Substitutions in a minibinder against a DUF1364 domain-containing protein

Target, a DUF1364 domain-containing protein from Burkholderiaceae: MTARISGLGIPKALTYRNKRIRESARDEECLVRLPGICMHGTAATIWSHYRGSAGGKGGALKSDDLCGAYACTACDAAYDGQQPPPAGMTYADVVAAWHEGHIRSIVRLHAKGVI
Starting minibinder, 65 residues: SEAMASALSGLKKSEVRRAIRIKRRLIRQIEDNSDDEDDDDGDTIQAVIRFLRKTIKLLEKYLNA

The binder is a bundle of three helices. Its first two helices lie against a helical target surface between A96 and H110, which mixes greasy residues (A96, I103, I106, V107) with histidines (H99, H102, H110) and a charged pair (E100, R104). Its third helix covers target residues Y16, Y50, A54, D64, L66 and C67, and reaches I103. Structures and outcomes here are all computed, not measured: a model's judgement of the interface, not an experiment, decides each answer. A mutant replaces the template only when it is predicted to be better.

Problem: In the starting template, binder L11 sits in the loop after helix 1 and packs against target E100, I103 and R104. R25, on helix 2, hydrogen-bonds to target H110, and F51, on helix 3, packs against target Y50, C67 and H102. Would L11F + R25Y + F51A push the predicted affinity up or down?

Solution: Down, by a large margin. The model finds no trustworthy placement for this mutant, so there are no new contacts to read. F51A removes an aromatic ring from a greasy pocket, which probably hurts, but the three changes cannot be separated. The template stands.

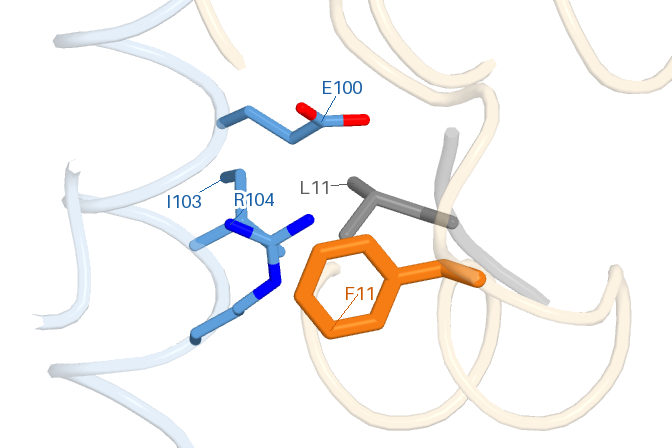
Close-up of L11F laid onto the earlier pose, with the old side chain in gray, the new one in orange and target residues E100, I103 and R104 in blue. Only one of the repeated predictions is pictured each time, with dashes for its possible hydrogen bonds; the text follows the consensus of the predictions, so the two can differ.

Problem: Binder M4, on helix 1, packs against target H99; L11 covers E100, I103 and R104; R18, on helix 2, lies against V107. Identify the impact of M4L + L11H + R18V on predicted binding strength.

Solution: Predicted binding strength decreases greatly, and again no reliable pose emerges. L11H puts a polar ring where a greasy side chain met I103, a plausible cost, though any of the three could be responsible. The template is unchanged.

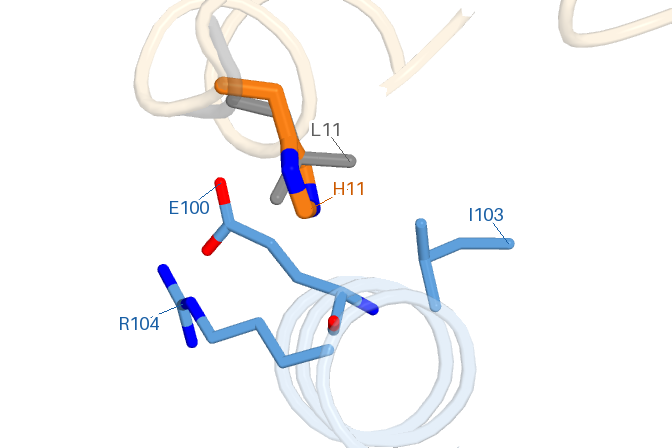
Close-up of L11H laid onto the earlier pose, with target residues E100, I103 and R104.

Problem: Binder N33, near the end of helix 2, makes only slight contact with target I10 and K12. Predict the outcome of N33Y on complex formation.

Solution: Complex formation is predicted to be strongly disfavoured. The model cannot place this mutant with confidence. Tyrosine is much bulkier than asparagine, so crowding at this edge is a possible cause, but no contacts are available to confirm it. N33 stays.

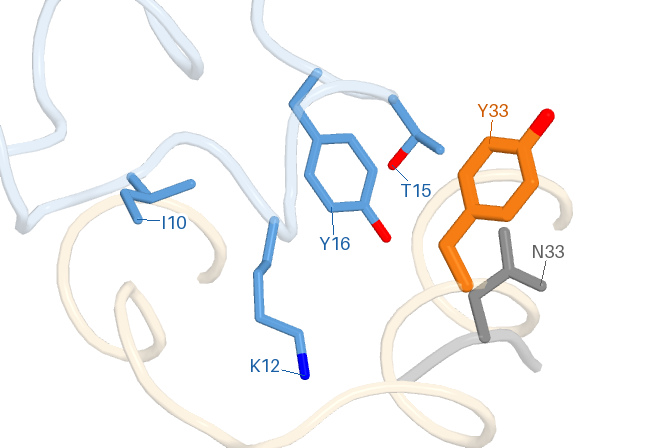
Close-up of N33Y, with target residues I10, K12, T15 and Y16.

Problem: The backbone of binder G10, on helix 1, hydrogen-bonds to target E100. E37, in the loop before helix 3, only grazes K12, while F51 packs against Y50, C67 and H102. Label G10F + E37G + F51L as gain, loss or neutral for predicted binding.

Solution: Loss, and a large one, with no dependable pose. Leucine at 51 is greasy but lacks the aromatic ring, and phenylalanine at 10 is far bigger than glycine; either may matter, and the mutant does not say which. The template is kept.

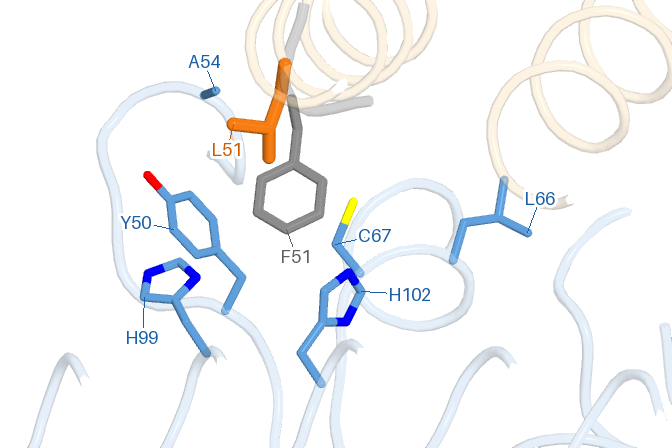
Close-up of F51L, with target residues Y50, A54, L66, C67, H99 and H102.

Problem: Binder K23, in the middle of helix 2, hydrogen-bonds to target H102. What happens to predicted binding in the K23T mutant?

Solution: It likely goes down, and far. This is a lone substitution, so the predicted loss belongs to K23T itself. The pose is too uncertain to show what T23 touches, but threonine is much shorter than lysine and probably cannot keep the bond to H102. K23 remains.

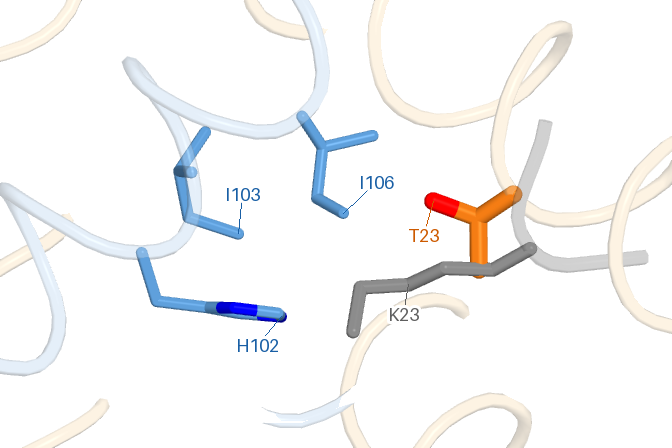
Close-up of K23T, with target residues H102, I103 and I106.

Problem: Now K23T returns in company. L11 packs against target E100, I103 and R104, K23 bonds to H102, and A47, on helix 3, packs against A54. Say whether L11I + K23T + A47G raises predicted binding.

Solution: It doesn't; it is expected to lower it greatly, and no firm pose results. K23T alone already gave a large predicted loss, so it may account for this one; what L11I and A47G add is unknown. The template holds.

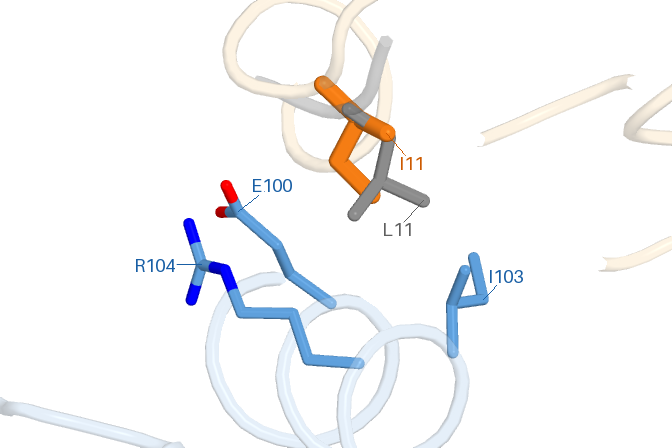
Close-up of L11I, with target residues E100, I103 and R104.

Problem: Binder V48, on helix 3, packs against target D64 and L66. Does V48T push the predicted affinity up or down?

Solution: Up. T48 still packs against D64 and L66 and now also hydrogen-bonds to D64, although neighbouring A47 loses its contact with A54. Threonine is close to valine in size but carries a hydroxyl, which likely suits the acidic D64 better. T48 enters the template.

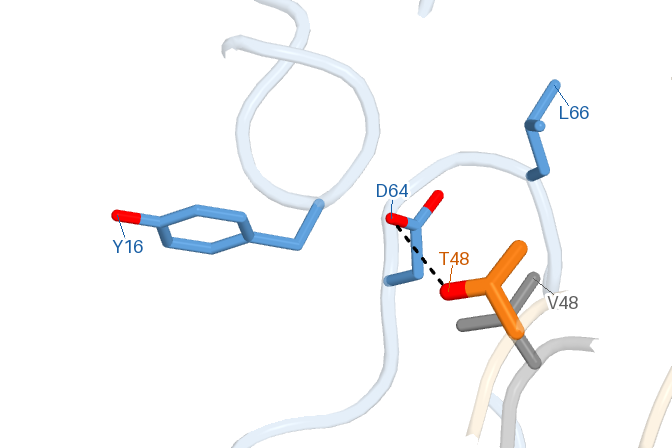
Close-up of V48T, with target residues Y16, D64 and L66.

Problem: In the new template, L11 still packs against target E100, I103 and R104, T44 on helix 3 just brushes Y16, and I45 has no steady target contact. Identify the impact of L11I + T44E + I45V on predicted binding strength.

Solution: Predicted binding strength decreases greatly. The pose shifts: I11 keeps E100 and I103 but loses R104, while E44 packs against T15 and A60. Binder I30 gains Y16 and A47 gains L61. These gains evidently do not compensate, but the contacts do not show which substitution does the harm. The template stays.

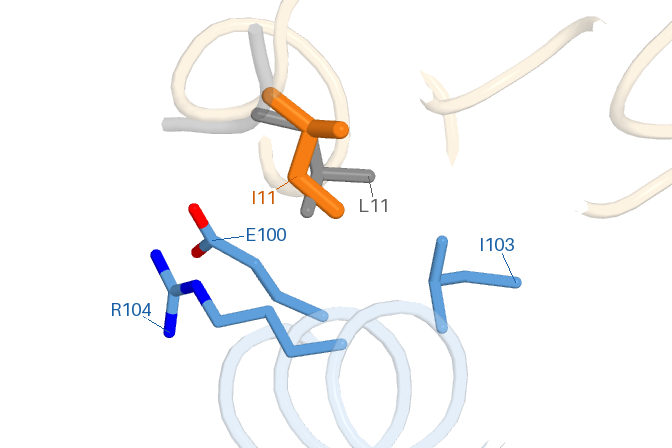
Close-up of L11I, with target residues E100, I103 and R104.

Problem: Binder D36 lies in the loop between helices 2 and 3, with no steady target contact. Predict the outcome of D36E on complex formation.

Solution: It is predicted to leave complex formation about unaffected. The pose moves somewhat, yet E36 finds no steady contact either. The charge is the same and the chain only slightly longer, which fits a flat result. D36 is retained.

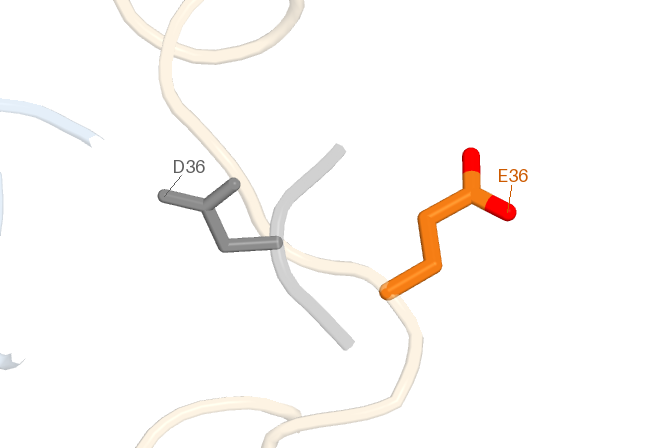
Close-up of D36E, with the old binder laid onto the new pose and no target residue close enough to be drawn.

Problem: L11 packs against target E100, I103 and R104, N33 has no steady contact in this template, and T44 brushes Y16. Label L11I + N33Q + T44E as gain, loss or neutral for predicted binding.

Solution: Loss, again large. In a shifted pose I11 gives up R104, Q33 touches nothing steadily, and E44 only grazes L14 and T15. The lost R104 contact is a candidate cause, not a proven one, since three changes came together. The template is unaltered.

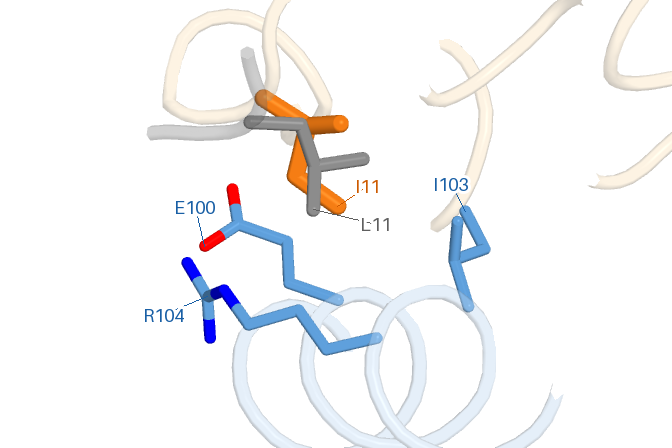
Close-up of L11I, with target residues E100, I103 and R104.

Problem: Binder M4 packs against target H99, the backbone of G10 hydrogen-bonds to E100, and N33 has no steady contact. What happens to predicted binding in the M4I + G10N + N33Q mutant?

Solution: It likely goes up. In a shifted pose I4 packs against A96 as well as H99. N10 packs against E100 and hydrogen-bonds to it, while its backbone bonds to R104. Q33 packs against I5. Asparagine offers a polar side chain that glycine lacks, which probably helps beside E100, but the gain belongs to the trio. All three join the template.

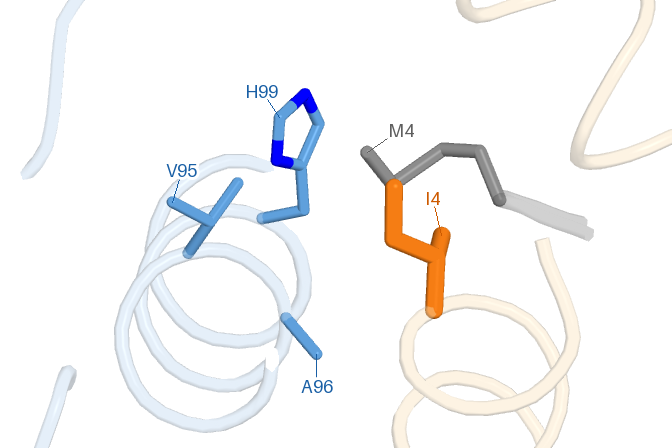
Close-up of M4I, with target residues V95, A96 and H99.

Problem: Here L11I is tried by itself, with L11 packing against target E100, I103 and R104. Say whether it raises predicted binding.

Solution: It doesn't; it is predicted to lower it greatly. The pose shifts and I11 keeps only I103. Binder I4 loses A96, while L26 gains I115. Isoleucine is as greasy as leucine but branches differently, so shape rather than greasiness is the likely problem. L11 stays.

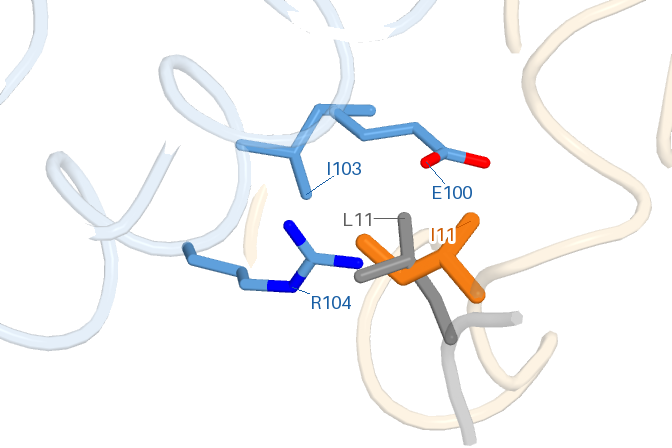
Close-up of L11I, with target residues E100, I103 and R104.

Problem: Binder L59, near the end of helix 3, packs against target I103. Does L59Y push the predicted affinity up or down?

Solution: Up. Y59 keeps I103 and adds both packing and a hydrogen bond to H99. As the pose shifts, A3 reaches V95 and A96 and A7 reaches H99, but I4 loses A96, N10 loses its backbone bond to R104, and L11 loses E100. An aromatic ring with a hydroxyl probably suits a histidine beside a greasy residue. Y59 enters the template.

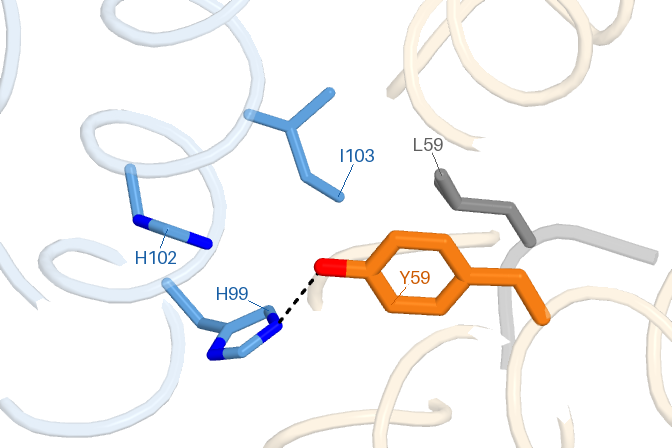
Close-up of L59Y, with target residues H99, H102 and I103.

Problem: Binder S6, on helix 1, only brushes target A96, and loop residues S34 and D36 touch nothing steadily. Identify the impact of S6K + S34A + D36E on predicted binding strength.

Solution: Predicted binding strength is about unaffected. K6 forms a salt bridge with D93 and packs against A96, E36 forms one with target R4, and A34 adds nothing. Such charge pairs at an exposed edge may earn little overall. The template stays.

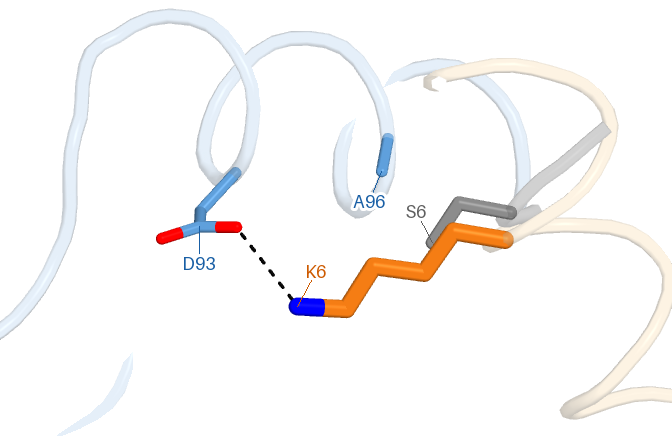
Close-up of S6K, with target residues D93 and A96.

Problem: Binder I4, on helix 1, packs against target H99. Predict the outcome of I4A on complex formation.

Solution: Complex formation is predicted to be disfavoured. A4 still touches H99, but A3 loses V95 and A96, and A7 loses H99. L8 gains I103, L11 regains E100 and Y59 gains H102. Alanine's small side chain probably fills the space poorly. I4 is kept.

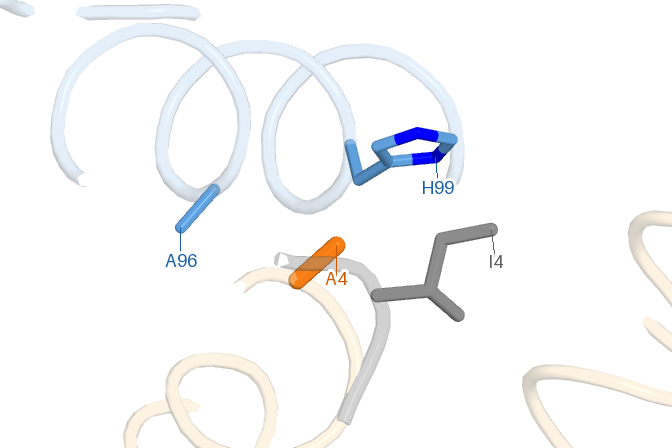
Close-up of I4A, with target residues A96 and H99.

Problem: Binder I45, on helix 3, has no steady target contact. Label I45V as gain, loss or neutral for predicted binding.

Solution: Neutral. V45 packs against L14, but both side chains are greasy and similar in size, so little change is unsurprising. I45 remains.

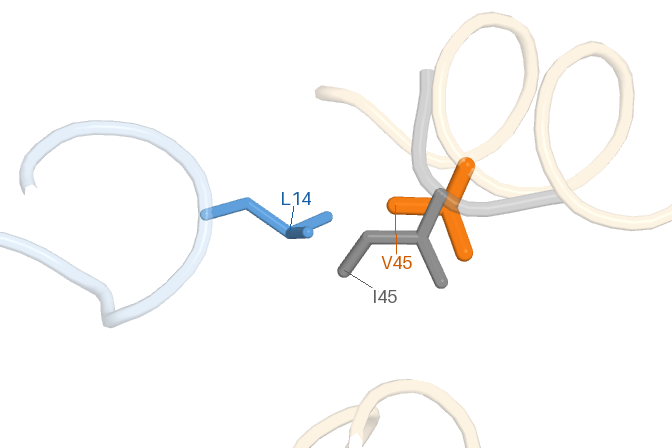
Close-up of I45V, with target residue L14.

Problem: Binder T44, on helix 3, lightly touches target L14 and D64. What happens to predicted binding in the T44E mutant?

Solution: It likely stays about put. E44 packs against L61 and its backbone hydrogen-bonds to S63, while Y59 loses both its packing and its bond to H99. Gains and losses seem to offset each other. T44 stays.

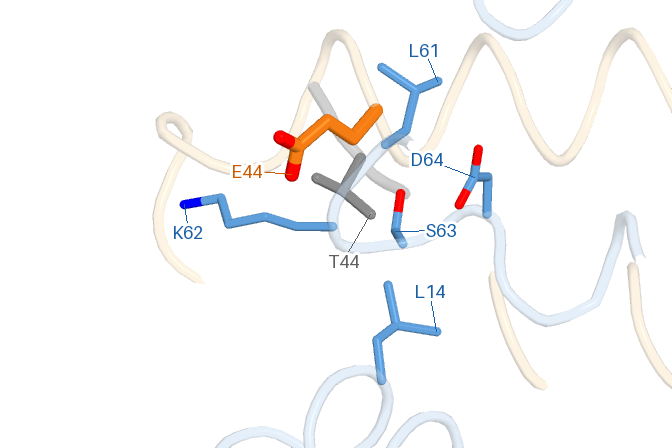
Close-up of T44E, with target residues L14, L61, K62, S63 and D64.

Problem: Binder A3, near the start of helix 1, packs against target V95 and A96. Say whether A3M raises predicted binding.

Solution: It doesn't; it is expected to lower it. M3 packs against A92 instead, and both A7 and Y59 lose their packing on H99. L11 gains E100, A19 gains I103 and Y59 gains H102, without making up the difference. Methionine is probably too large for this close contact. A3 is retained.

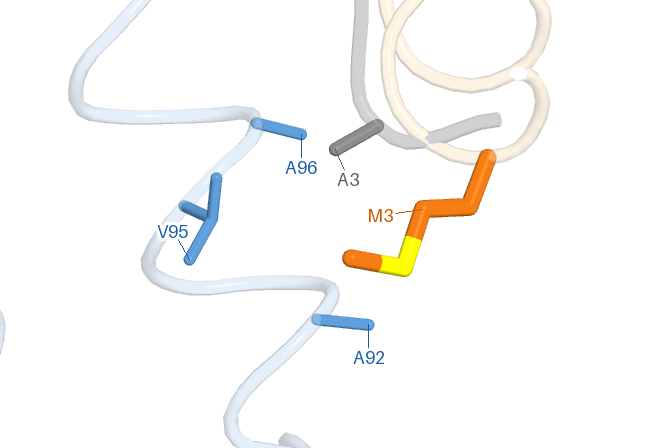
Close-up of A3M, with target residues A92, V95 and A96.

Problem: Binder E15, at the start of helix 2, lightly touches target I103, R104 and V107. Does E15Y push the predicted affinity up or down?

Solution: Down, by a large margin. The pose shifts, Y15 only grazes I103, A3 loses V95 and A96, and A7 loses H99. Losing a negative charge near the positive R104 is a likely factor. E15 stays, and the template is unchanged.

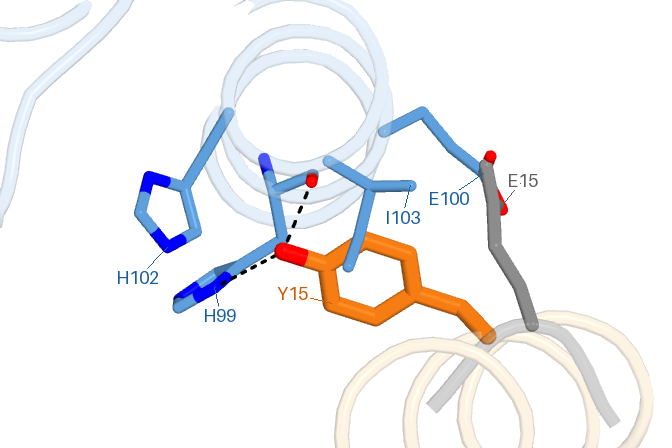
Close-up of E15Y, with the old binder laid onto the new pose and target residues H99, E100, H102 and I103.

The overall best is therefore the template carrying M4I + G10N + N33Q + V48T + L59Y, predicted to be far better than the start: SEAIASALSNLKKSEVRRAIRIKRRLIRQIEDQSDDEDDDDGDTIQATIRFLRKTIKLYEKYLNA

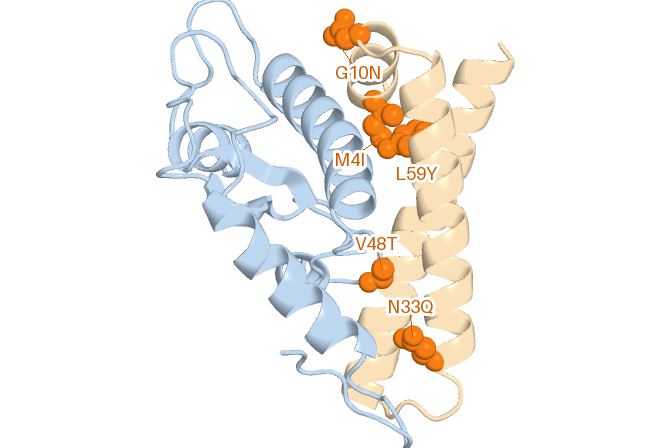
The whole final complex, with the target in pale blue, the binder in pale orange and the side chains that differ from the start as orange spheres.

What does this target want from a binder? On helix 1, the predictions favor a small residue at 3, against V95 and A96, and a bulkier greasy one at 4, against H99; isoleucine is predicted to beat alanine there. Asparagine at 10 looks suitable beside E100, though it was never tested apart from its partners. Leucine at 11 is the clearest greasy requirement: isoleucine alone brings a large predicted loss. On helix 2, they favor keeping E15 near R104 and a long, bond-forming lysine at 23 for H102. On helix 3, they favor threonine at 48 for D64 and tyrosine at 59 for H99 and I103. Phenylalanine at 51 fills the pocket around Y50, A54, C67 and H102, and is best kept, although its replacements were tried only in combinations. Positions 36, 44 and 45 tolerate the single changes tried. The predictions advise against shortening K23, enlarging A3, trimming I4, or placing tyrosine at 15; tyrosine at 33 also fared badly in the starting template. New contacts alone are no guarantee: several mutants gain some and are still predicted to be no better.